The target is a STAS domain-containing protein from unclassified Acidobacteriota, possibly a single domain of it.

Target sequence: MTNIGIKERRVEGVTILDADGQGRICLRFGASTVPLPKAVQSLLEEGQNHILLNLAGVTYIDADGLLELVSTWITLNENGGQIKVVHLTPKLRELMANTKVLTLFEVYENESQAVDSFGNCTFATAQ

Starting nanobody, numbered sequentially like the target: QVQLVESGGGLVQPGRSLRLSCAASGYIPIILSMAWYRQAPGKQRELVASIDIFGIIDYADSVKGRFTISRDNGKNTVYLQMNSLKPEDTAVYYCNVNRNMYWGQGTQVTVSS

The two are predicted to dock like this:
């Protein structure tokens, strides 16, 4: 099984995970390769509880990958965190809809809109 | 929180049948995999049967043709129909949901004359 690299970035209090590859989603953080649920548990322990998963580079996911998405959602949901998705390809959207995994996730077409959805910033007069 | 409860175990004679059930209480947002494992005394826990969300079923070679895994449509319940039971099927049978995420406490199946 080939592990897929994940690049982590931070935008306005949201941790963005840019996934790239196909098959099972396995994430690499630093020199280690870890499953996505375990990587997210580590982010929670670091105080990062708003996670945005960018799937633009993911062409398909098998049953193990779907399980990892569900496990990740459960981990965050049980620990006071949130995970959302941006840039879901049409084929992956259909797969997630048919398996009902899509019902767990808010999906956005625009990264800025997704980031704002965590309630980090209601633009207006504050501050 | 999630609790998996197995039922249907017991003592039966060789050649007879048992039907195991496992029901989940609590919230499981999506069930992607349901399975039965068993562990005989002094042995490692082994997969008996599994069914995934795509309908792919896998059986241990030792039970093929005798055991059937199934699940209720729209319910969080999985079954194991065990026909033509043999003494070597004697074990504690465990329900499993979503791989390593949720396990039941186990139900004893004993096949003896």
């Amino acid at each position: 099984m080939t592990n897929i690299g994940i690049k982590e970035r931070r935008v306005e209090g949201v941790t963005i995970l840019d996934a790239d590859g196909q098959g099972r989603i396995c994430l690499r953080f630093g020199a280690s390769t870890v499953p996505l649920p375990k990587a997210v548990q580590s982010l929670l322990e670091e105080g990062q509880n708003h996670i945005l998963l960018n799937l633009a580079g993911v062409t398909y996911i098998d049953a193990d990958g779907l399980l990892e998405l569900v496990s990740t959602w459960i981990t965050l949901n049980e620990n006071g965190g949130q995970i959302k998705v941006v840039h879901l390809t049409p084929k992956l959207r259909e797969l997630m809809a048919n398996t009902k995994v899509l019902t767990l996730f808010e999906v956005y077409e625009n990264e800025s809109q997704a980031v704002d959805s965590f309630g980090n910033c209601t633009f207006a007069t504050a501050q | 929180q999630v609790q998996l409860v197995e039922s249907g175990g017991g003592l039966v004679q060789p050649g007879r049948s048992l039907r195991l059930s496992c029901a989940a209480s609590g919230y499981i947002p999506i069930i992607l995999s349901m399975a039965w494992y068993r562990q005989a005394p002094g042995k490692q826990r082994e997969l008996v049967a599994s069914i995934d969300i795509f309908g792919i079923i896998d059986y241990a070679d030792s039970v093929k043709g005798r055991f059937t895994i199934s699940r209720d449509n729209g319910k969080n319940t999985v079954y194991l129909q065990m026909n033509s039971l043999k003494p070597e099927d004697t074990a504690v049978y465990y329900c499993n949901v979503n791989r390593n995420m949720y396990w039941g406490q186990g139900t004893q199946v004993t096949v003896s004359s």

Every structure and outcome here is a computer model's prediction about the interface, and none comes from an experiment.

We begin with L32W, in the binder's CDR1, where the leucine rests against the target's L66, L67 and V70. The calculation disfavors this variant. With tryptophan, the complex cannot be placed with confidence, so there are no new contacts to trust. The indole ring is probably too bulky for this stretch of helix, and the starting design remains the incumbent.

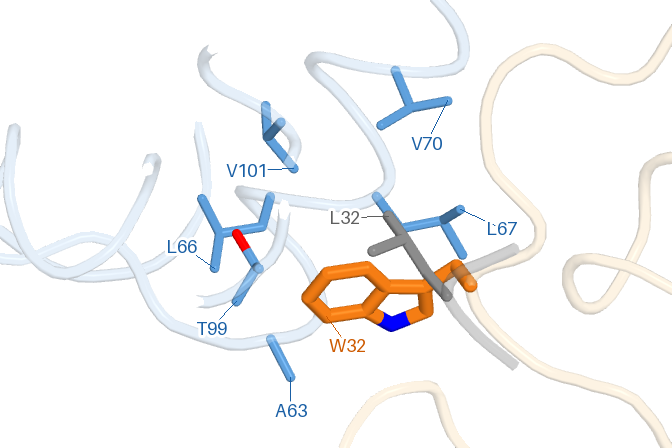
L32W beside target L66, L67 and V70, with the old side chain gray, the new one orange and target residues blue. Throughout, dashed lines are the polar contacts of just the one model drawn; the text follows the consensus of the predictions, so the two can differ.

At the same position, L32I swaps that leucine for its isomer. This variant is strongly favored by the calculation and becomes the incumbent. Isoleucine keeps the target's L66, L67 and V70 and also reaches A63. The two side chains are equal in size, so the likely difference is shape: a branch at the beta carbon, right next to the backbone, may fit this hydrophobic surface more snugly.

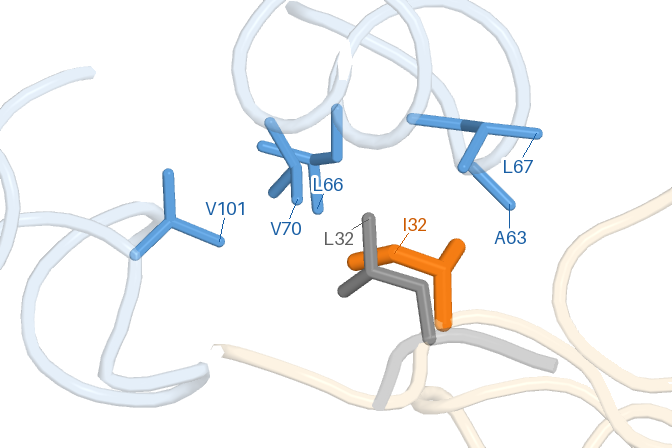
L32I with target A63, L66, L67 and V70.

Now to CDR2 and D52T, where the aspartate lies against the target's A63. The calculation disfavors it by a wide margin, and D52 stays. Threonine still touches A63, so the contacts do not explain the drop. Perhaps the carboxylate has a polar role that a hydroxyl cannot fill.

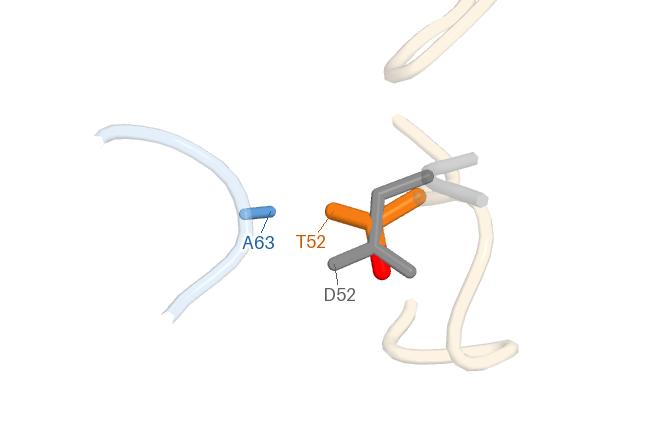
D52T next to target A63.

F54I/M101H changes two loops at once. In CDR2, the binder's F54 spreads across the target's D62, A63, L66, L95 and T99, while in CDR3 its M101 only grazes L67, S71 and I74. The pair is disfavored, and the incumbent stands. Histidine makes a hydrogen bond to the target's S71, but isoleucine keeps just D62, A63 and L66, letting go of L95 and T99. Losing the ring's reach may cost more than the hydrogen bond returns, though we cannot separate the two effects.

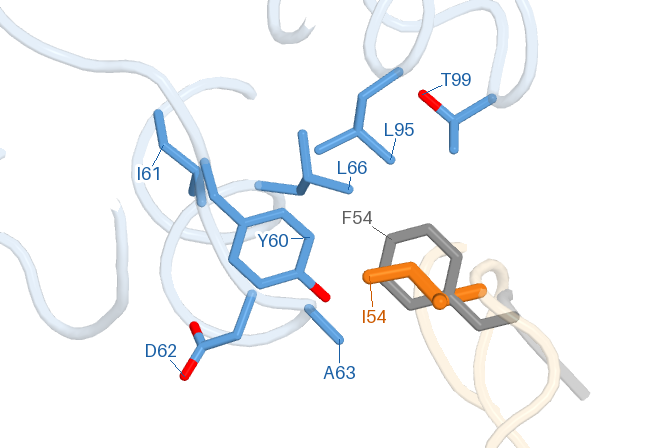
F54I among target D62, A63, L66, L95 and T99.

Next door in CDR2, I53S replaces an isoleucine that leans on the target's T99. Here the calculation disfavors the substitution, so we keep isoleucine. Serine still meets T99, but the binder's I32 loses touch with the target's V70. A small polar residue may support the neighboring hydrophobic packing less well.

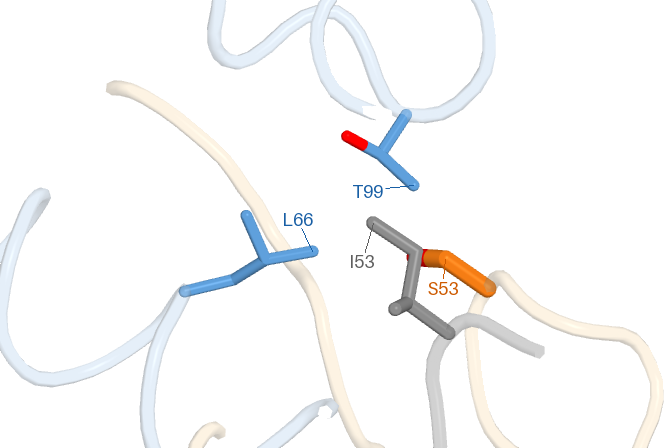
I53S near target L66 and T99.

Back in CDR1, I32Y puts tyrosine in place of the isoleucine that covers the target's A63, L66, L67 and V70. It is heavily disfavored, and the incumbent is unchanged. No reliable arrangement of the complex emerges. As with tryptophan, a large ring probably cannot be accommodated, and this one brings a hydroxyl to a nonpolar patch as well.

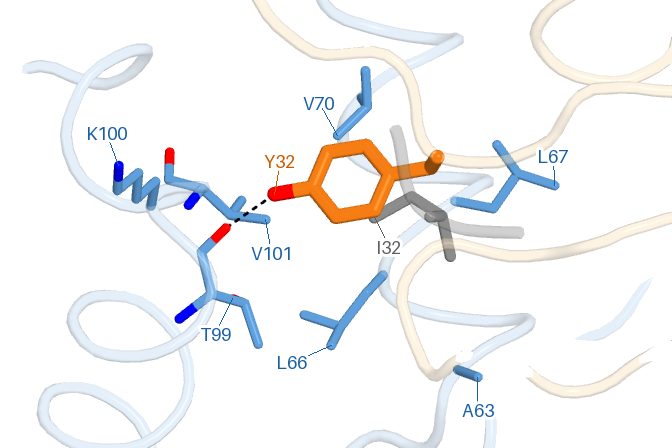
I32Y facing target A63, L66, L67 and V70.

I32F offers the same patch a ring without the hydroxyl. The calculation strongly disfavors this too, and again cannot settle on how the proteins meet. So tyrosine's polarity is unlikely to be the whole story, and the ring's size or shape is the better suspect. I32 stays.

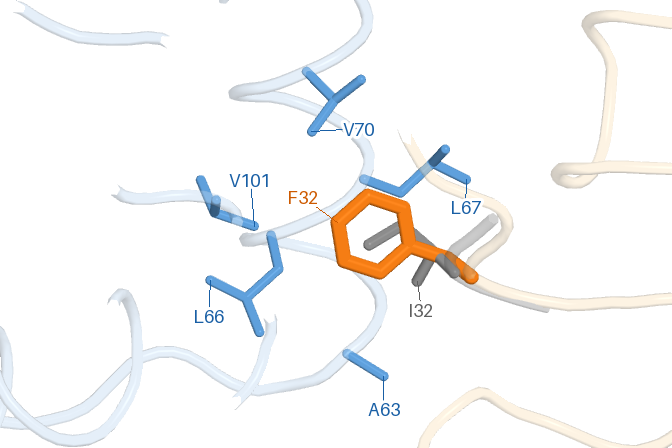
I32F against target A63, L66, L67 and V70.

In CDR3, R99Y replaces an arginine that forms a salt bridge with the target's D64 and lies along L67. The variant is sharply disfavored, and arginine is retained. Tyrosine preserves the L67 contact, and the binder's P29 picks up the target's L104, but the salt bridge is gone. Arginine can pack with its stem while pairing charges with its tip, and that pairing is probably what is missed.

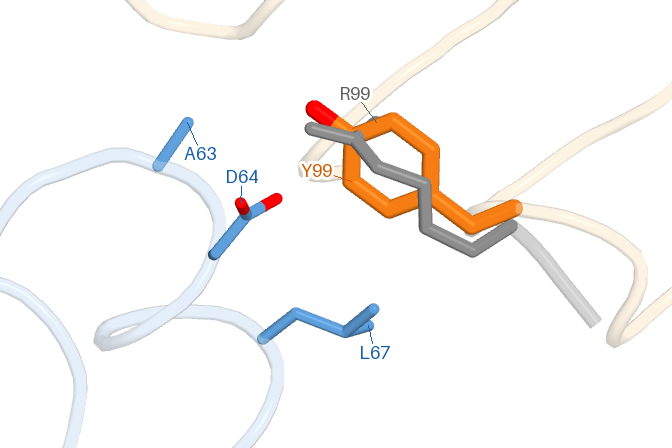
R99Y with target D64 and L67.

I32V trims one carbon from the isoleucine sitting on the target's A63, L66, L67 and V70. The calculation has no real preference between the two, so the incumbent keeps its place. Valine holds A63, L66 and L67 but falls short of V70, which appears dispensable for this residue. What valine shares with isoleucine, and leucine lacks, is the beta branch, and that supports our reading that shape near the backbone matters.

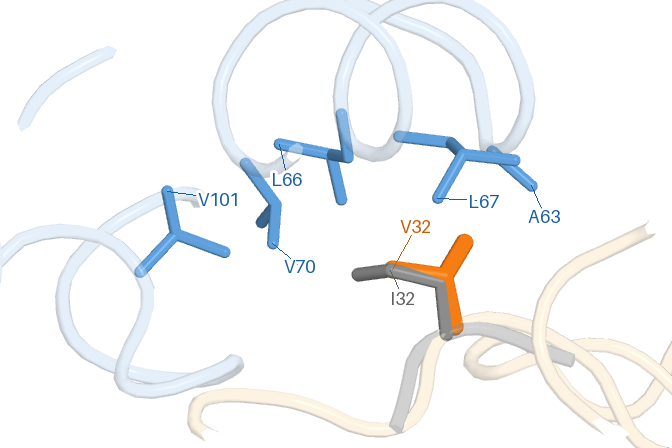
I32V beside target A63, L66, L67 and V70.

With D52E, the aspartate against the target's A63 grows by one methylene and keeps its charge. The result is strongly disfavored, and we keep D52. Glutamate makes no lasting contact with the target. A negative charge alone seems insufficient, and it may have to sit just where the shorter side chain holds it.

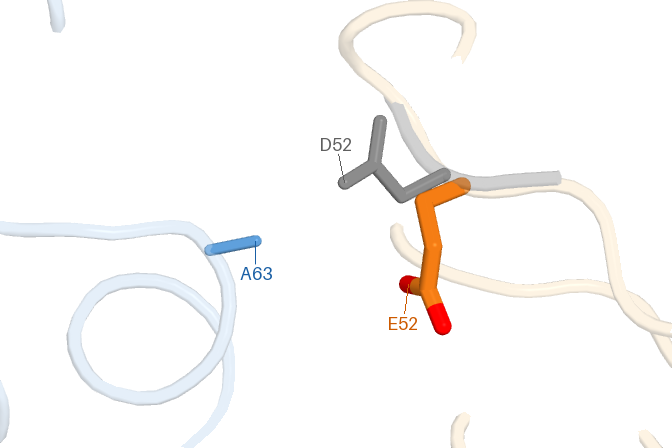
D52E near target A63.

D52V presents the target's A63 with a small hydrophobic residue in place of that aspartate. The calculation disfavors it by a large margin, leaving the incumbent as it was. Valine hardly brushes A63, and the effect spreads: the binder's I32 loses the target's V70, and F54 loses D62 and A63. Since threonine, glutamate and valine all fare poorly, aspartate may help position the surrounding side chains, though its own modest contact does not show how.

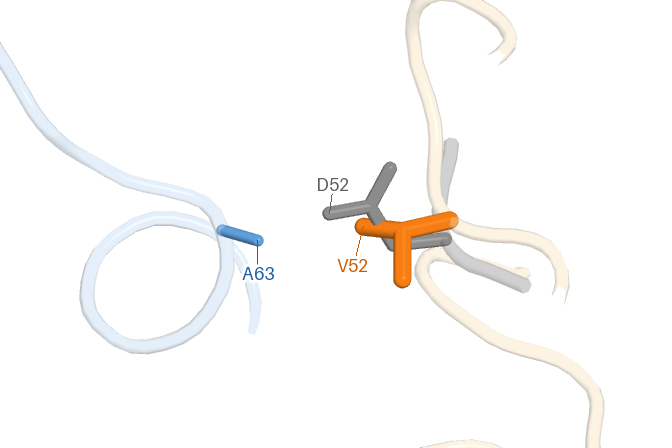
D52V with target A63.

I32F/R99Y alters both the isoleucine on the target's A63, L66, L67 and V70 and the arginine paired with D64. The combination is heavily disfavored and is set aside. The model finds no dependable way to seat this binder. Each substitution was costly alone, and there is no sign that either compensates for the other.

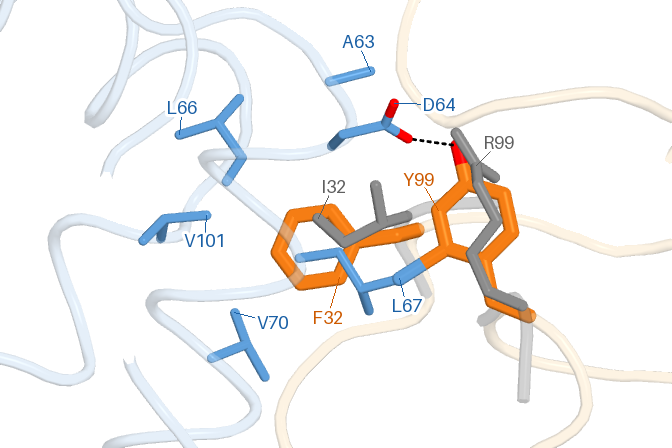
I32F/R99Y with target A63, D64, L66, L67 and V70.

I30A/I53V shortens two of the binder's isoleucines. I30, in CDR1, touches the target's V70, K100, V101 and L104, and I53 touches T99. The calculation favors this variant, and it becomes the incumbent, carrying I32 along. Alanine retains only V101, valine still meets T99, and the binder's P29 now reaches L104. A smaller residue at 30 may let CDR1 settle differently, while valine preserves the nonpolar character that serine gave up. Neither substitution is tested alone, so the credit belongs to the pair. Notice that a side chain can shed contacts while the design as a whole improves.

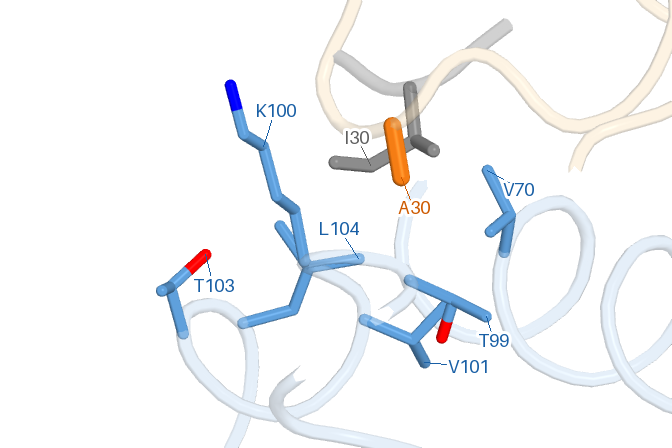
I30A near target V70, K100, V101 and L104.

In R99Y/Y102R, CDR3 gives up the arginine that bridges to the target's D64 and packs along L67, and gains one where a tyrosine just skims I74. This exchange is strongly disfavored, so the incumbent holds. The predicted complex is too uncertain to read contacts from. Net charge is unchanged, which suggests that an arginine further along the loop cannot stand in for the one facing D64, though Y102R may carry a cost of its own.

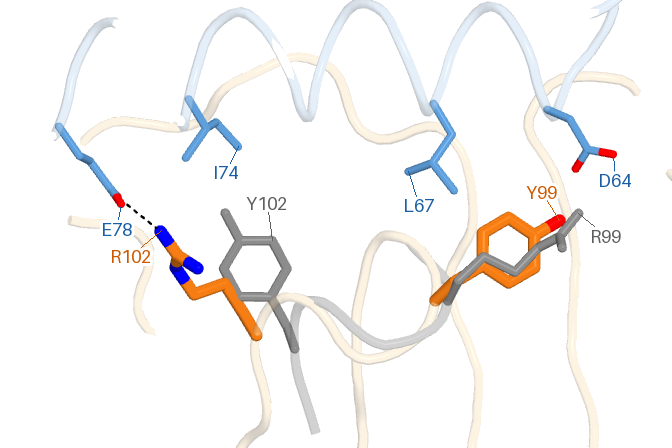
R99Y/Y102R with target D64, L67, I74 and E78.

I32M sets a flexible, unbranched chain where isoleucine meets the target's A63, L66, L67 and V70. The calculation comes down hard against it, and I32 remains. As with the aromatics, no convincing binding geometry appears. Methionine is hydrophobic and has no ring, so the site probably wants something more specific, a short and compact side chain.

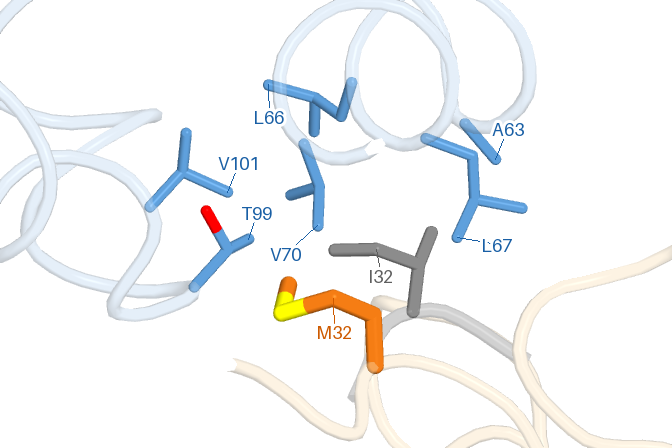
I32M facing target A63, L66, L67 and V70.

One step along CDR1, S33F replaces a serine that has no consistent contact with the target. The substitution is favored by the calculation and gives us a new incumbent. Phenylalanine lies against the target's A63, D64 and L67, and the binder's M101 now packs against I74. The ring likely covers surface that serine left unused. An aromatic that is poorly tolerated at 32 thus finds room at 33, presumably because the neighboring side chain points in a different direction.

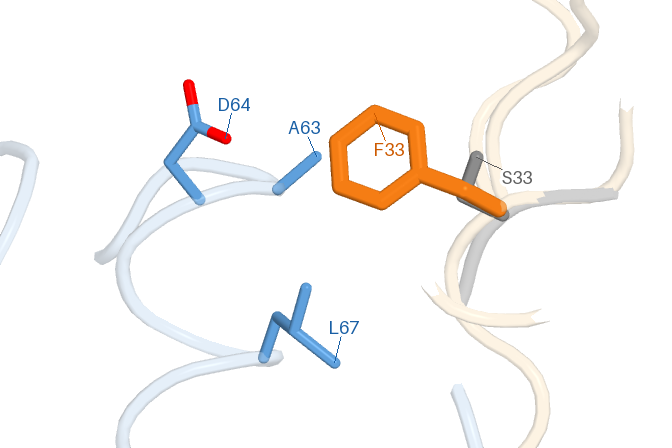
S33F with target A63, D64 and L67.

That incumbent is the best design overall, combining I30A/L32I/S33F/I53V. The calculation strongly favors it over the starting nanobody, and its interface is predicted with confidence.

Final sequence: QVQLVESGGGLVQPGRSLRLSCAASGYIPAIIFMAWYRQAPGKQRELVASIDVFGIIDYADSVKGRFTISRDNGKNTVYLQMNSLKPEDTAVYYCNVNRNMYWGQGTQVTVSS

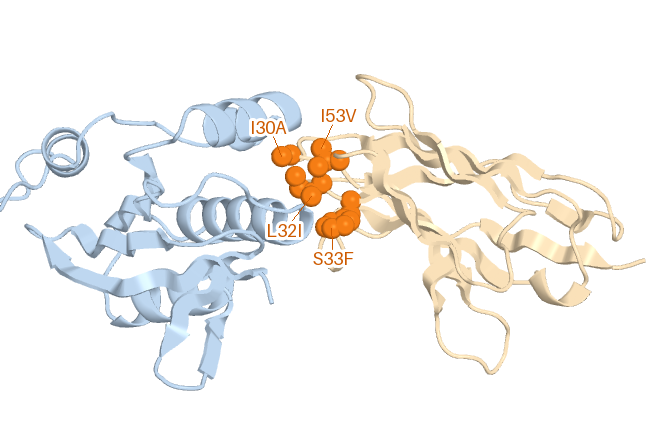
The whole final complex, with the target pale blue, the binder pale orange and the side chains that differ from the start as orange spheres.

So what does this target want? The predictions favor a binder that covers the hydrophobic helical surface around the target's A63, L66, L67 and V70 and answers the charge of D64. At binder position 32 they favor a compact, beta-branched side chain, isoleucine or valine, and at 33 a phenylalanine over A63, D64 and L67. They favor arginine at 99 for the salt bridge, and aspartate at 52, for reasons the contacts leave unclear. A small residue at 30 and valine at 53 are favored as a pair. F54, which reaches the target's L95 and T99, looks worth keeping, although it was only changed together with M101. The binder's P29 on W73, I74 and L104, N98 on L67, and M101 on L67, S71 and I74 complete the modelled interface, but their individual importance is untested.

The predictions argue against aromatics or methionine at binder position 32, threonine, glutamate or valine at 52, serine at 53, and giving up the salt bridge at 99. They favor added bulk where target surface lies uncovered, and a carefully matched shape where the fit is already close.